# Fitting a minibinder to a Gammaproteobacteria dehydratase

How can a small helical protein grip a surface where charged and oily side chains lie side by side? Covering nonpolar groups is favorable, but charges shielded from water need new partners. This site on a protein dehydratase from Gammaproteobacteria poses that problem to a 67-residue minibinder. All structures and outcomes here come from computation, and none has been checked by experiment.

Target sequence: MMTIDFKDNDALQSLVTSDFSDWSGSFTIDQQLISDFAEMTGDDMWMHVDEEKCAKESPYGCTIAHGFLILSLLPKMPNEKSLIGDISGYSFMMNYGSDRLRFSGAVTVGSTIHSRSRIKAIEVTEKNTRITLEQHVHVVGEERPALIYELTMVLM

Starting binder: EDDFDKYDKLEMEEFKEFKEELAEESGLSLEEVEKIVDDFVEKNPQYFELYELMVILAEEFAKRRKQ

Here is the predicted structure of the unmutated complex.
């Protein structure tokens, strides 16, 4: 199997695409999970935890997940095929952070979510290789994403 | 068009529609609703997600109707 060296800029650019991956495995969000996250983080605003009040007073008629909970659940929605699996020659891979994150839709309790991703950019520098992955989380069956995230990975 | 820009536009349109619904339900003009919303947002920076803000605003306008 041929792999692409992490410093080979010309070859690496072949991995950059506007095409998203196949959908990840899915994950269903229940109230216990939302309430546990609220307790753990201290973000217990009523729209996340008060089912009775939400049924009466929320425009959604039920609780909604925290945007940061959806972000934190990305490992529950892994790509079936690694987007960087064809890259070799590096000793470390780090989640470096993100320049952009958008909570672009509400996720109601009981929703099933999945994700898809693409390599948006690769930048080879003298010290490392930076890969920008664009990841979208959707409620299954919905065209509009609930979360859009640019993950910067660093290979060195 | 960058996807972030695309969904920013859609979020702005959704929020506009939400404010129009608030106006219809409350009997206020859209201009009055927008002023109330702007004042509320300025005073309540803790609501940093649009969808959380929309839930809180629905409650806030419901309280005004009961007066």
């Amino acid at each position: 199997m041929m792999t692409i060296d992490f410093k080979d800029n010309d070859a690496l650019q072949s991995l950059v695409t506007s095409d998203f991956s196949d959908w990840s495995g899915s994950f269903t969000i229940d109230q216990q999970l939302i309430s546990d996250f609220a307790e753990m983080t201290g973000d217990d605003m009523w729209m996340h935890v008060d089912e009775e009040k939400c049924a009466k007073e929320s425009p959604y008629g039920c609780t909604i997940a925290h945007g940061f909970l959806i972000l934190s659940l990305l490992p529950k929605m892994p790509n079936e095929k690694s987007l960087i699996g064809d890259i070799s020659g590096y000793s470390f891979m780090m989640n470096y952070g993100s320049d952009r994150l958008r909570f672009s839709g509400a996720v109601t309790v009981g929703s099933t979510i999945h994700s898809r991703s693409r390599i948006k950019a690769i930048e080879v520098t003298e010290k490392n290789t930076r890969i920008t992955l664009e990841q979208h989380v959707h409620v299954v069956g919905e065209e509009r994403p609930a979360l859009i995230y640019e993950l910067t990975m660093v290979l060195m | 068009e960058d996807d972030f820009d695309k969904y920013d536009k859609l979020e702005m349109e959704e929020f506009k529609e939400f404010k129009e619904e608030l106006a219809e339900e409350s009997g206020l003009s859209l201009e009055e609703v927008e002023k109330i919303v702007d004042d509320f947002v300025e005073k309540n920076p803790q609501y940093f997600e649009l969808y959380e803000l929309m839930v809180i605003l629905a409650e806030e306008f419901a309280k005004r109707r009961k007066q």

The binder's helix 1 lies against target strands carrying Arg100, Arg102 and Ile148, and reaches target Arg144 in a loop. Helix 3 meets the target around Trp46, Met47 and Pro59. Replacements are always in the binder, and each mutant is compared with the reference, the best design so far.

## Helix 1 and the target's arginines

Problem: What does E14D, in helix 1, do?

Solution: Computed binding goes up, and this mutant becomes the reference. Asp14 keeps the glutamate's salt bridge to target Arg144 with a shorter, less flexible side chain, which may suit the spacing better. Binder Leu10 now packs against that arginine, while binder Tyr51 loses its hydrogen bond to it.

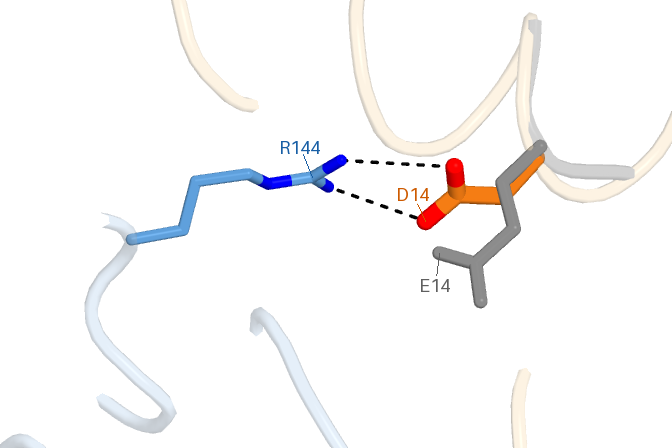
E14D beside target Arg144, with the old side chain gray, the new one orange and target residues blue. Only one of the repeated predictions is pictured each time, with dashes for its possible hydrogen bonds; only those that persist from model to model count as bonds in the text.

Problem: How does D3E+F4W+E11A, all in helix 1, fare?

Solution: It underperforms in silico. Trp4 keeps much of the phenylalanine's strand packing and adds a hydrogen bond to target Glu150. However, Ala11 cannot form the salt bridge to target Arg102, Glu3 leaves target His136, and binder Asp2 loses its pairing with target Lys120. The lost charge pairs may contribute.

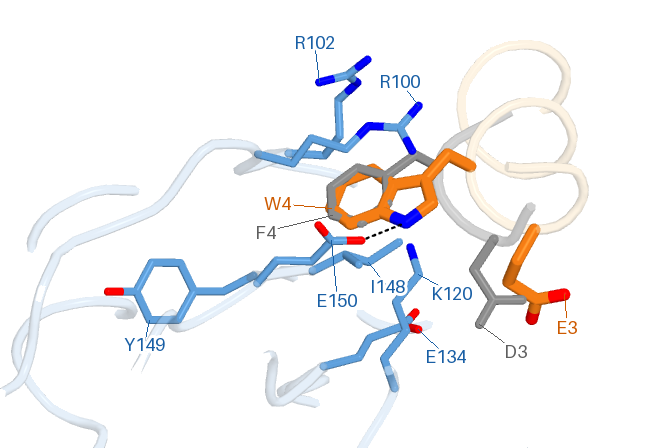
F4W and D3E near target Arg100, Arg102, Glu134 and Ile148.

Problem: What follows from F4S+L10E+D14N, along the same helix?

Solution: Computed binding drops sharply, and the binder has no reliable placement. Serine lacks the ring that covered the target strands, Glu10 puts a charge where leucine lay against target Arg144, and Asn14 removes that arginine's acidic partner. Their separate effects are unknown.

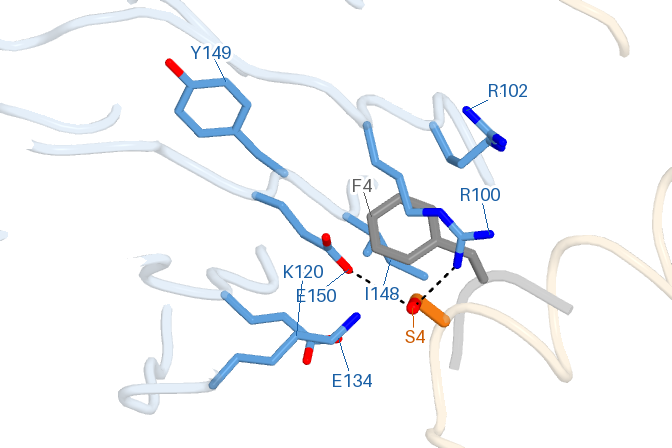
F4S with target Arg100, Arg102, Ile148 and Glu150.

## Helix 3 and the target's loops

Problem: How does F4L+F18L+Y51N, spanning helices 1 and 3, compare?

Solution: It is predicted to weaken binding greatly, leaving the pose uncertain. Three rings go at once: binder Phe4 lay on the strands, Phe18 only grazed target Pro59, and Tyr51 covered target Ser104, Gly105 and Ala106. Losing the two well-packed rings probably matters most.

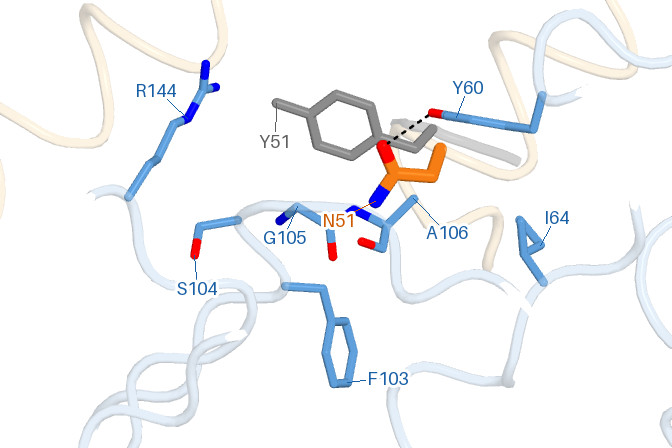
Y51N beside target Ser104, Gly105 and Ala106.

Problem: What happens when D3L+E52L+E59M exchanges three acids for nonpolar residues?

Solution: The mutant underperforms badly in silico, with no dependable pose. Each acid sat near a negative target residue, but binder Glu52 also hydrogen-bonded to target His48, and Glu59 bonded to target Trp46 and Lys53. Nonpolar side chains cannot replace those bonds, which may outweigh any relief from repulsion.

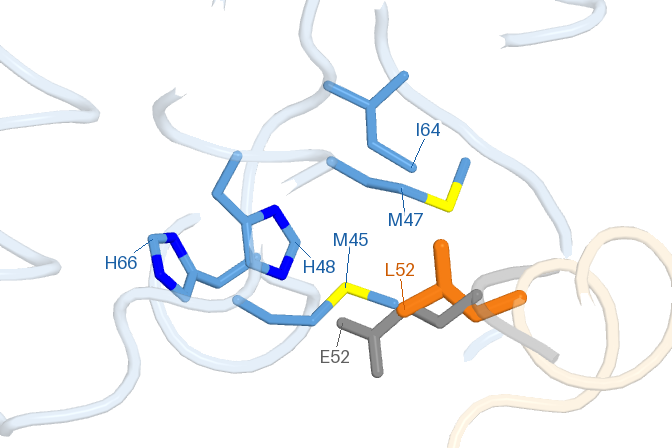
E52L near target Met45, Met47 and His48.

Problem: What is the effect of D3E+Y51S+E52T?

Solution: Computed binding goes down. Glu3 keeps the aspartate's packing, so the helix 3 replacements are likelier causes. Ser51 touches target Tyr60 and Ala106 but gives up the tyrosine's hold on target Ser104 and Gly105. Thr52 still meets target Met47 but no longer bonds to His48.

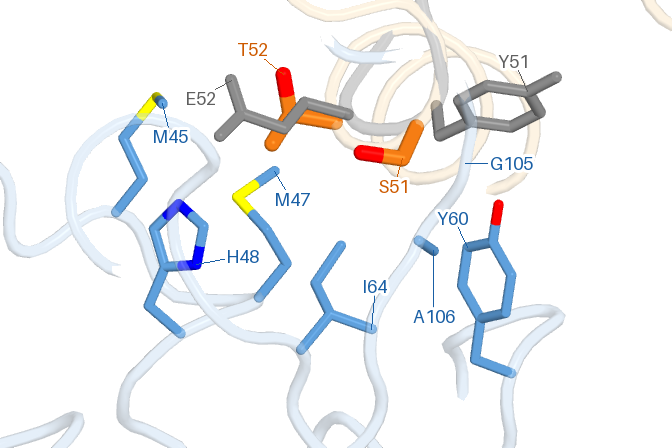
Y51S and E52T among target Met47, His48, Tyr60 and Ala106.

## Around target Phe103 and Trp46

Problem: How does E11Q+E49I+A62S, spread over helix 1, a loop and helix 3, perform?

Solution: It outperforms the reference in silico and takes its place. Gln11 trades a salt bridge with target Arg102 for a hydrogen bond to the backbone of target Phe103; an amide, unlike a carboxylate, can donate one. Ile49 loses a bond to target Gly67 but offers Phe103 a nonpolar neighbor. Ser62 has no lasting contact here. The credit cannot be divided.

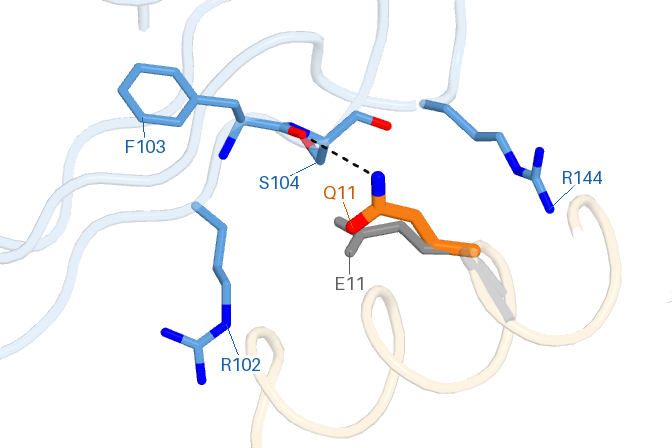
E11Q beside target Arg102, Phe103 and Ser104.

Problem: What does F48S+V55I+I56G do to helix 3 and the preceding loop?

Solution: It is predicted to strengthen binding and becomes the reference. Ile55 keeps valine's contacts with target Trp46, Met47, Pro59 and Tyr60, and its extra carbon extends them to Ser58 and Ile64. Ser48 and Gly56 give up a glancing contact with target Phe68 and packing on Met47, respectively. Binder Tyr47 now packs on Met47 and hydrogen-bonds to Trp46. Fuller packing is a plausible explanation, though no replacement is isolated.

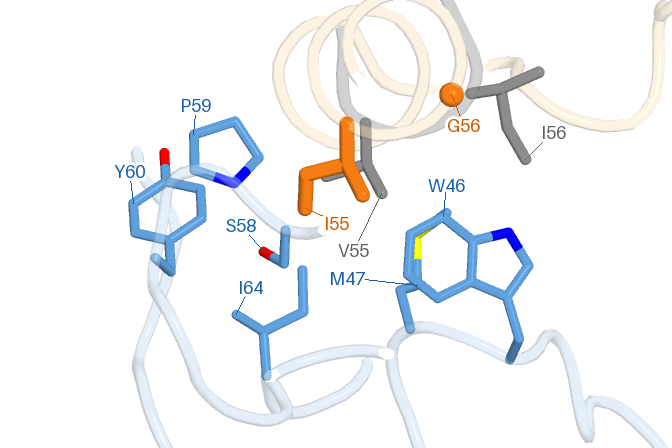
V55I and I56G near target Trp46, Met47, Pro59 and Tyr60.

Problem: Does shortening a helix 3 acid, E59D, matter?

Solution: Computed binding is essentially unchanged, so Glu59 stays. Aspartate retains the packing on target Trp46 and the salt bridge to target Lys53, though it sits near the like-charged target Glu57. Either length appears to serve.

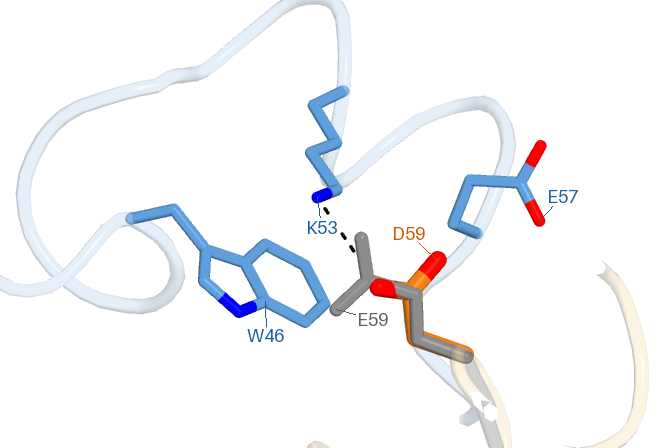
E59D with target Trp46, Lys53 and Glu57.

Problem: Where does D14N+Y51L+I55V leave the design?

Solution: It underperforms by a wide margin in silico. Neutral Asn14 loses the salt bridge to target Arg144. Leu51 keeps target Phe103 and Gly105 but misses Ile64 and Ala106, and Val55 also lets go of Ile64, along with Ser58. A lost charge pair and thinner packing probably add up.

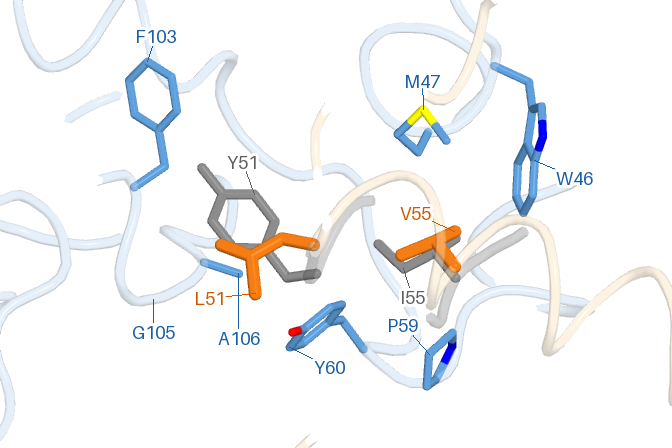
I55V and Y51L near target Trp46, Pro59, Phe103 and Gly105.

## The binder's N-terminal end and the target's strands

Problem: What does adding a hydroxyl in helix 1, F4Y, do?

Solution: Computed binding falls. Tyr4 still packs on target Arg100, Arg102, Ile148 and Glu150, loses Glu134, and gains a hydrogen bond to the Glu150 backbone. That bond may not repay the cost of taking the hydroxyl out of water.

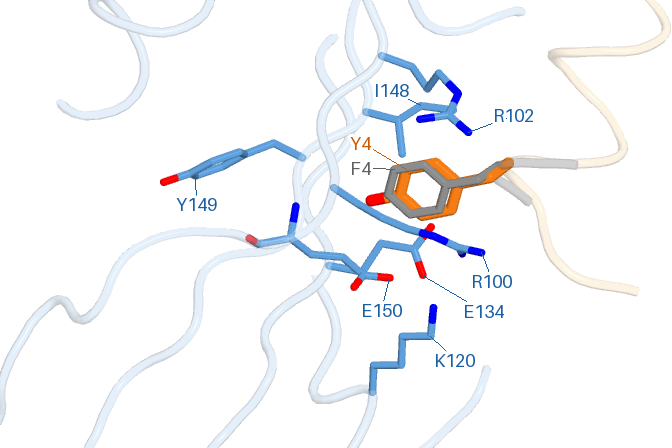
F4Y among target Arg100, Arg102, Ile148 and Glu150.

Problem: And a larger ring at that position, F4W?

Solution: This replacement is predicted to weaken binding. Trp4 adds target Leu101 and Tyr149 but loses Glu134, while binder Asp3 and Asp8 lose their packing on target His136 and Arg102, respectively. The bulkier ring may unsettle its neighbors.

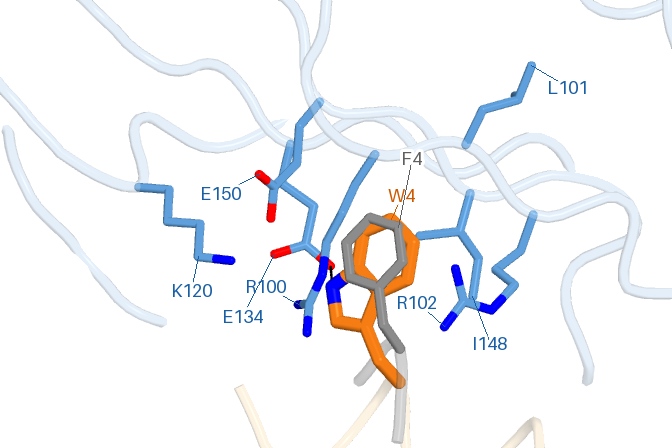
F4W with target Arg100, Leu101, Arg102 and Ile148.

Problem: How does F4M+L10K+I49R compare?

Solution: Computed binding goes far down. Met4 maintains broad strand contact, though without a rigid ring. Lys10 brings a positive charge against target Arg144 where leucine was neutral, and Arg49 places a charge against target Phe68 and Phe103. Binder Glu52 also loses its bond to target His48. Repulsion at Arg144 is one plausible cause.

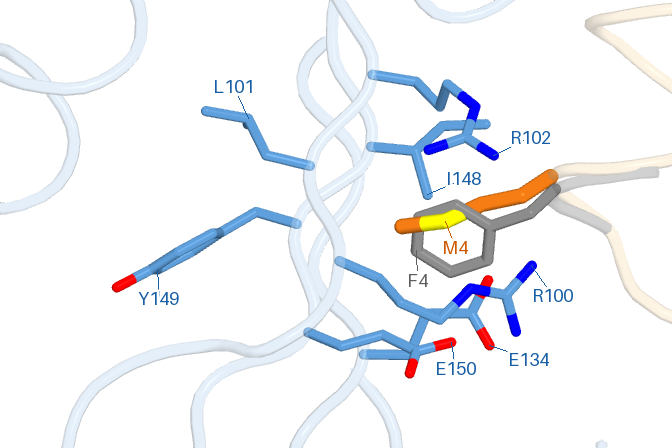
F4M against target Arg100, Arg102, Ile148 and Tyr149.

Problem: What comes of D2H+Y7A+Q46N, in helix 1 and two loops?

Solution: The mutant underperforms in silico. His2 loses the salt bridges to target Arg100 and Lys120. Tyr7 covered target Arg144, Pro145 and Ile148, whereas alanine only brushes Ser104 and Ile148. Asn46 keeps the contact with target Met45, so the first two replacements look more costly.

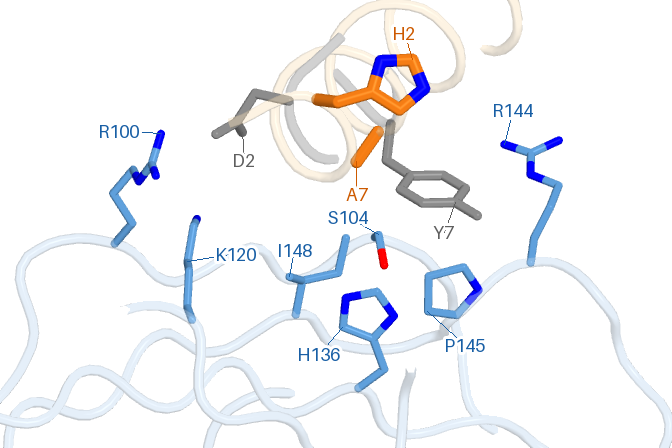
Y7A and D2H near target Arg100, Lys120, Pro145 and Ile148.

Problem: What is the result of F4Y+Q11E+Y51S?

Solution: A large drop in binding is predicted, and no trustworthy pose emerges. Tyr4 is already unfavorable alone. In addition, Glu11 removes the amide that bonded to target Phe103, and Ser51 removes the ring spanning target Ile64, Phe103, Gly105 and Ala106. Both helices plausibly lose their grip.

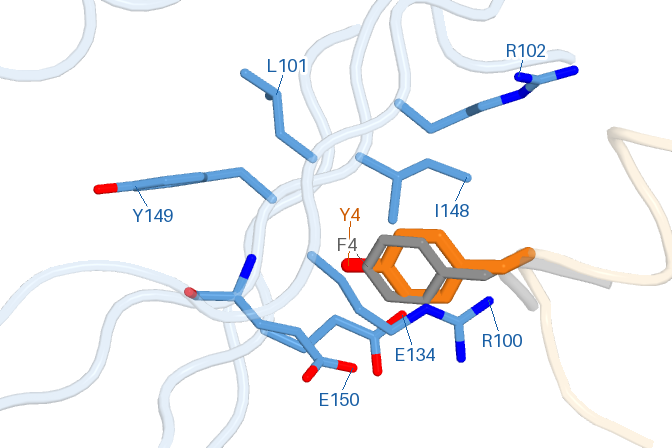
F4Y near target Arg100, Arg102, Glu134 and Ile148.

Problem: How does F4Q+D8G+L10F, within helix 1, perform?

Solution: Computed binding falls steeply, and the binder's position becomes uncertain. Gln4 replaces the strand-packing ring with a polar group, and Phe10 adds bulk where leucine met target Arg144. Gly8 removes a salt bridge to target Arg102 and may loosen the helix. No single cause can be identified.

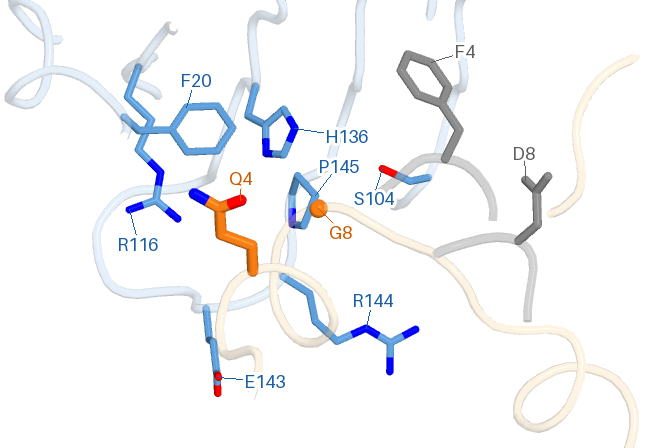
F4Q and D8G, with the mutant laid onto the reference's pose and target Phe20, His136, Arg144 and Pro145 drawn.

Problem: What does lengthening a helix 1 acid, D8E, do?

Solution: It performs about equally in silico, and Asp8 is retained. Aspartate packed against target Arg102 and formed a salt bridge with it, whereas glutamate makes no persistent contact. This pairing seems to contribute little.

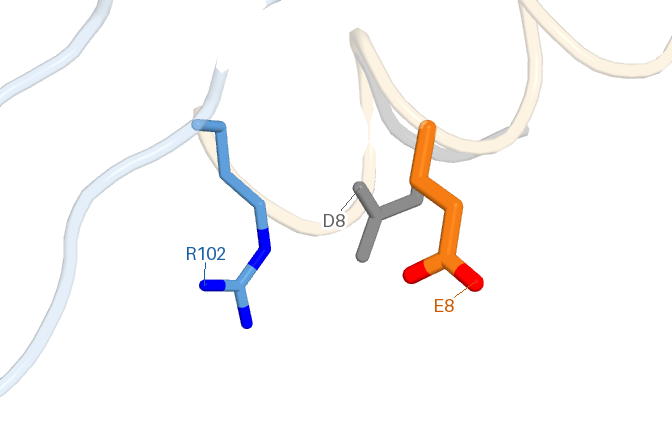
D8E beside target Arg102.

Problem: How does F4V+E59D+K66H, at opposite ends of the binder, fare?

Solution: Computed binding declines. Val4 reaches only target Arg100 and Arg102, losing Glu134, Ile148 and Glu150, and His66 drops the salt bridge to target Glu57. Asp59 still pairs with target Lys53 and is neutral in effect alone, which points toward the other two replacements.

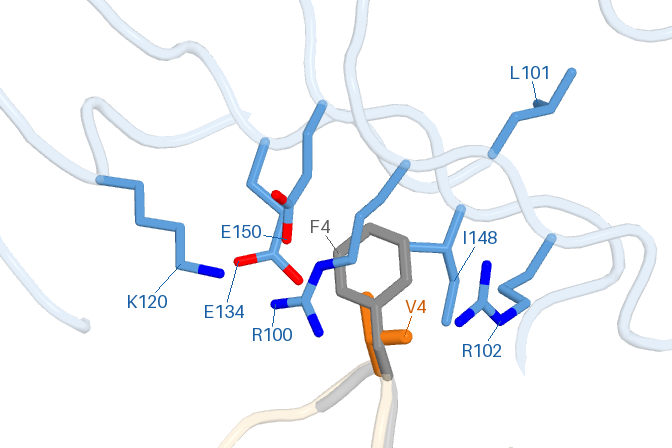
F4V with target Arg100, Arg102, Ile148 and Glu150.

## The whole interface

The best design carries E11Q+E14D+F48S+E49I+V55I+I56G+A62S. It far outperforms the starting binder in silico, and its interface is modelled with confidence.

Final binder: EDDFDKYDKLQMEDFKEFKEELAEESGLSLEEVEKIVDDFVEKNPQYSILYELMIGLAEEFSKRRKQ

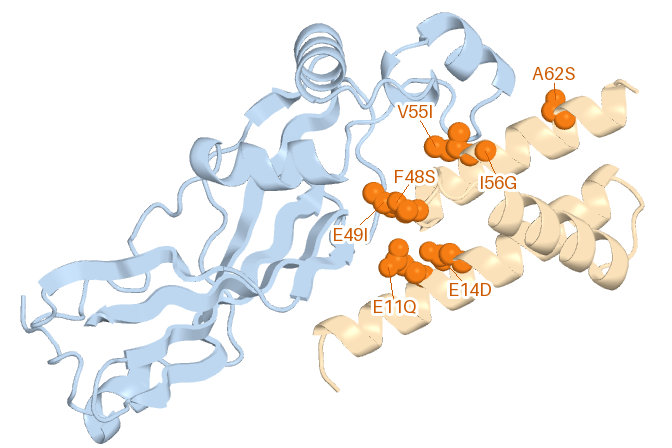
The final complex, with the target pale blue, the binder pale orange and side chains that differ from the start as orange spheres.

On the target's strands, the predictions favor phenylalanine at binder position 4. Tyrosine and tryptophan each do worse alone, and every mutant with a nonaromatic residue there also loses, though always alongside other replacements. Around target Arg144 they favor aspartate over glutamate at binder position 14 and, less directly, Tyr7 and an uncharged Leu10.

At the other patch, the favored design sets Tyr51 across target Gly105 and Ala106, Ile55 among target Trp46, Met47, Pro59 and Ile64, and Gln11 and Ile49 against target Phe103. Binder acids at positions 2, 52 and 59 serve target Arg100 and Lys120, His48, and Lys53, respectively. These preferences rest on combined replacements and are less certain. Either acid is tolerated at binder positions 8 and 59.

The predictions argue against shrinking the packed rings, stripping out paired acids wholesale, or placing a positive charge beside target Arg144. An extra hydrogen bond or a longer list of neighbors does not by itself raise computed binding.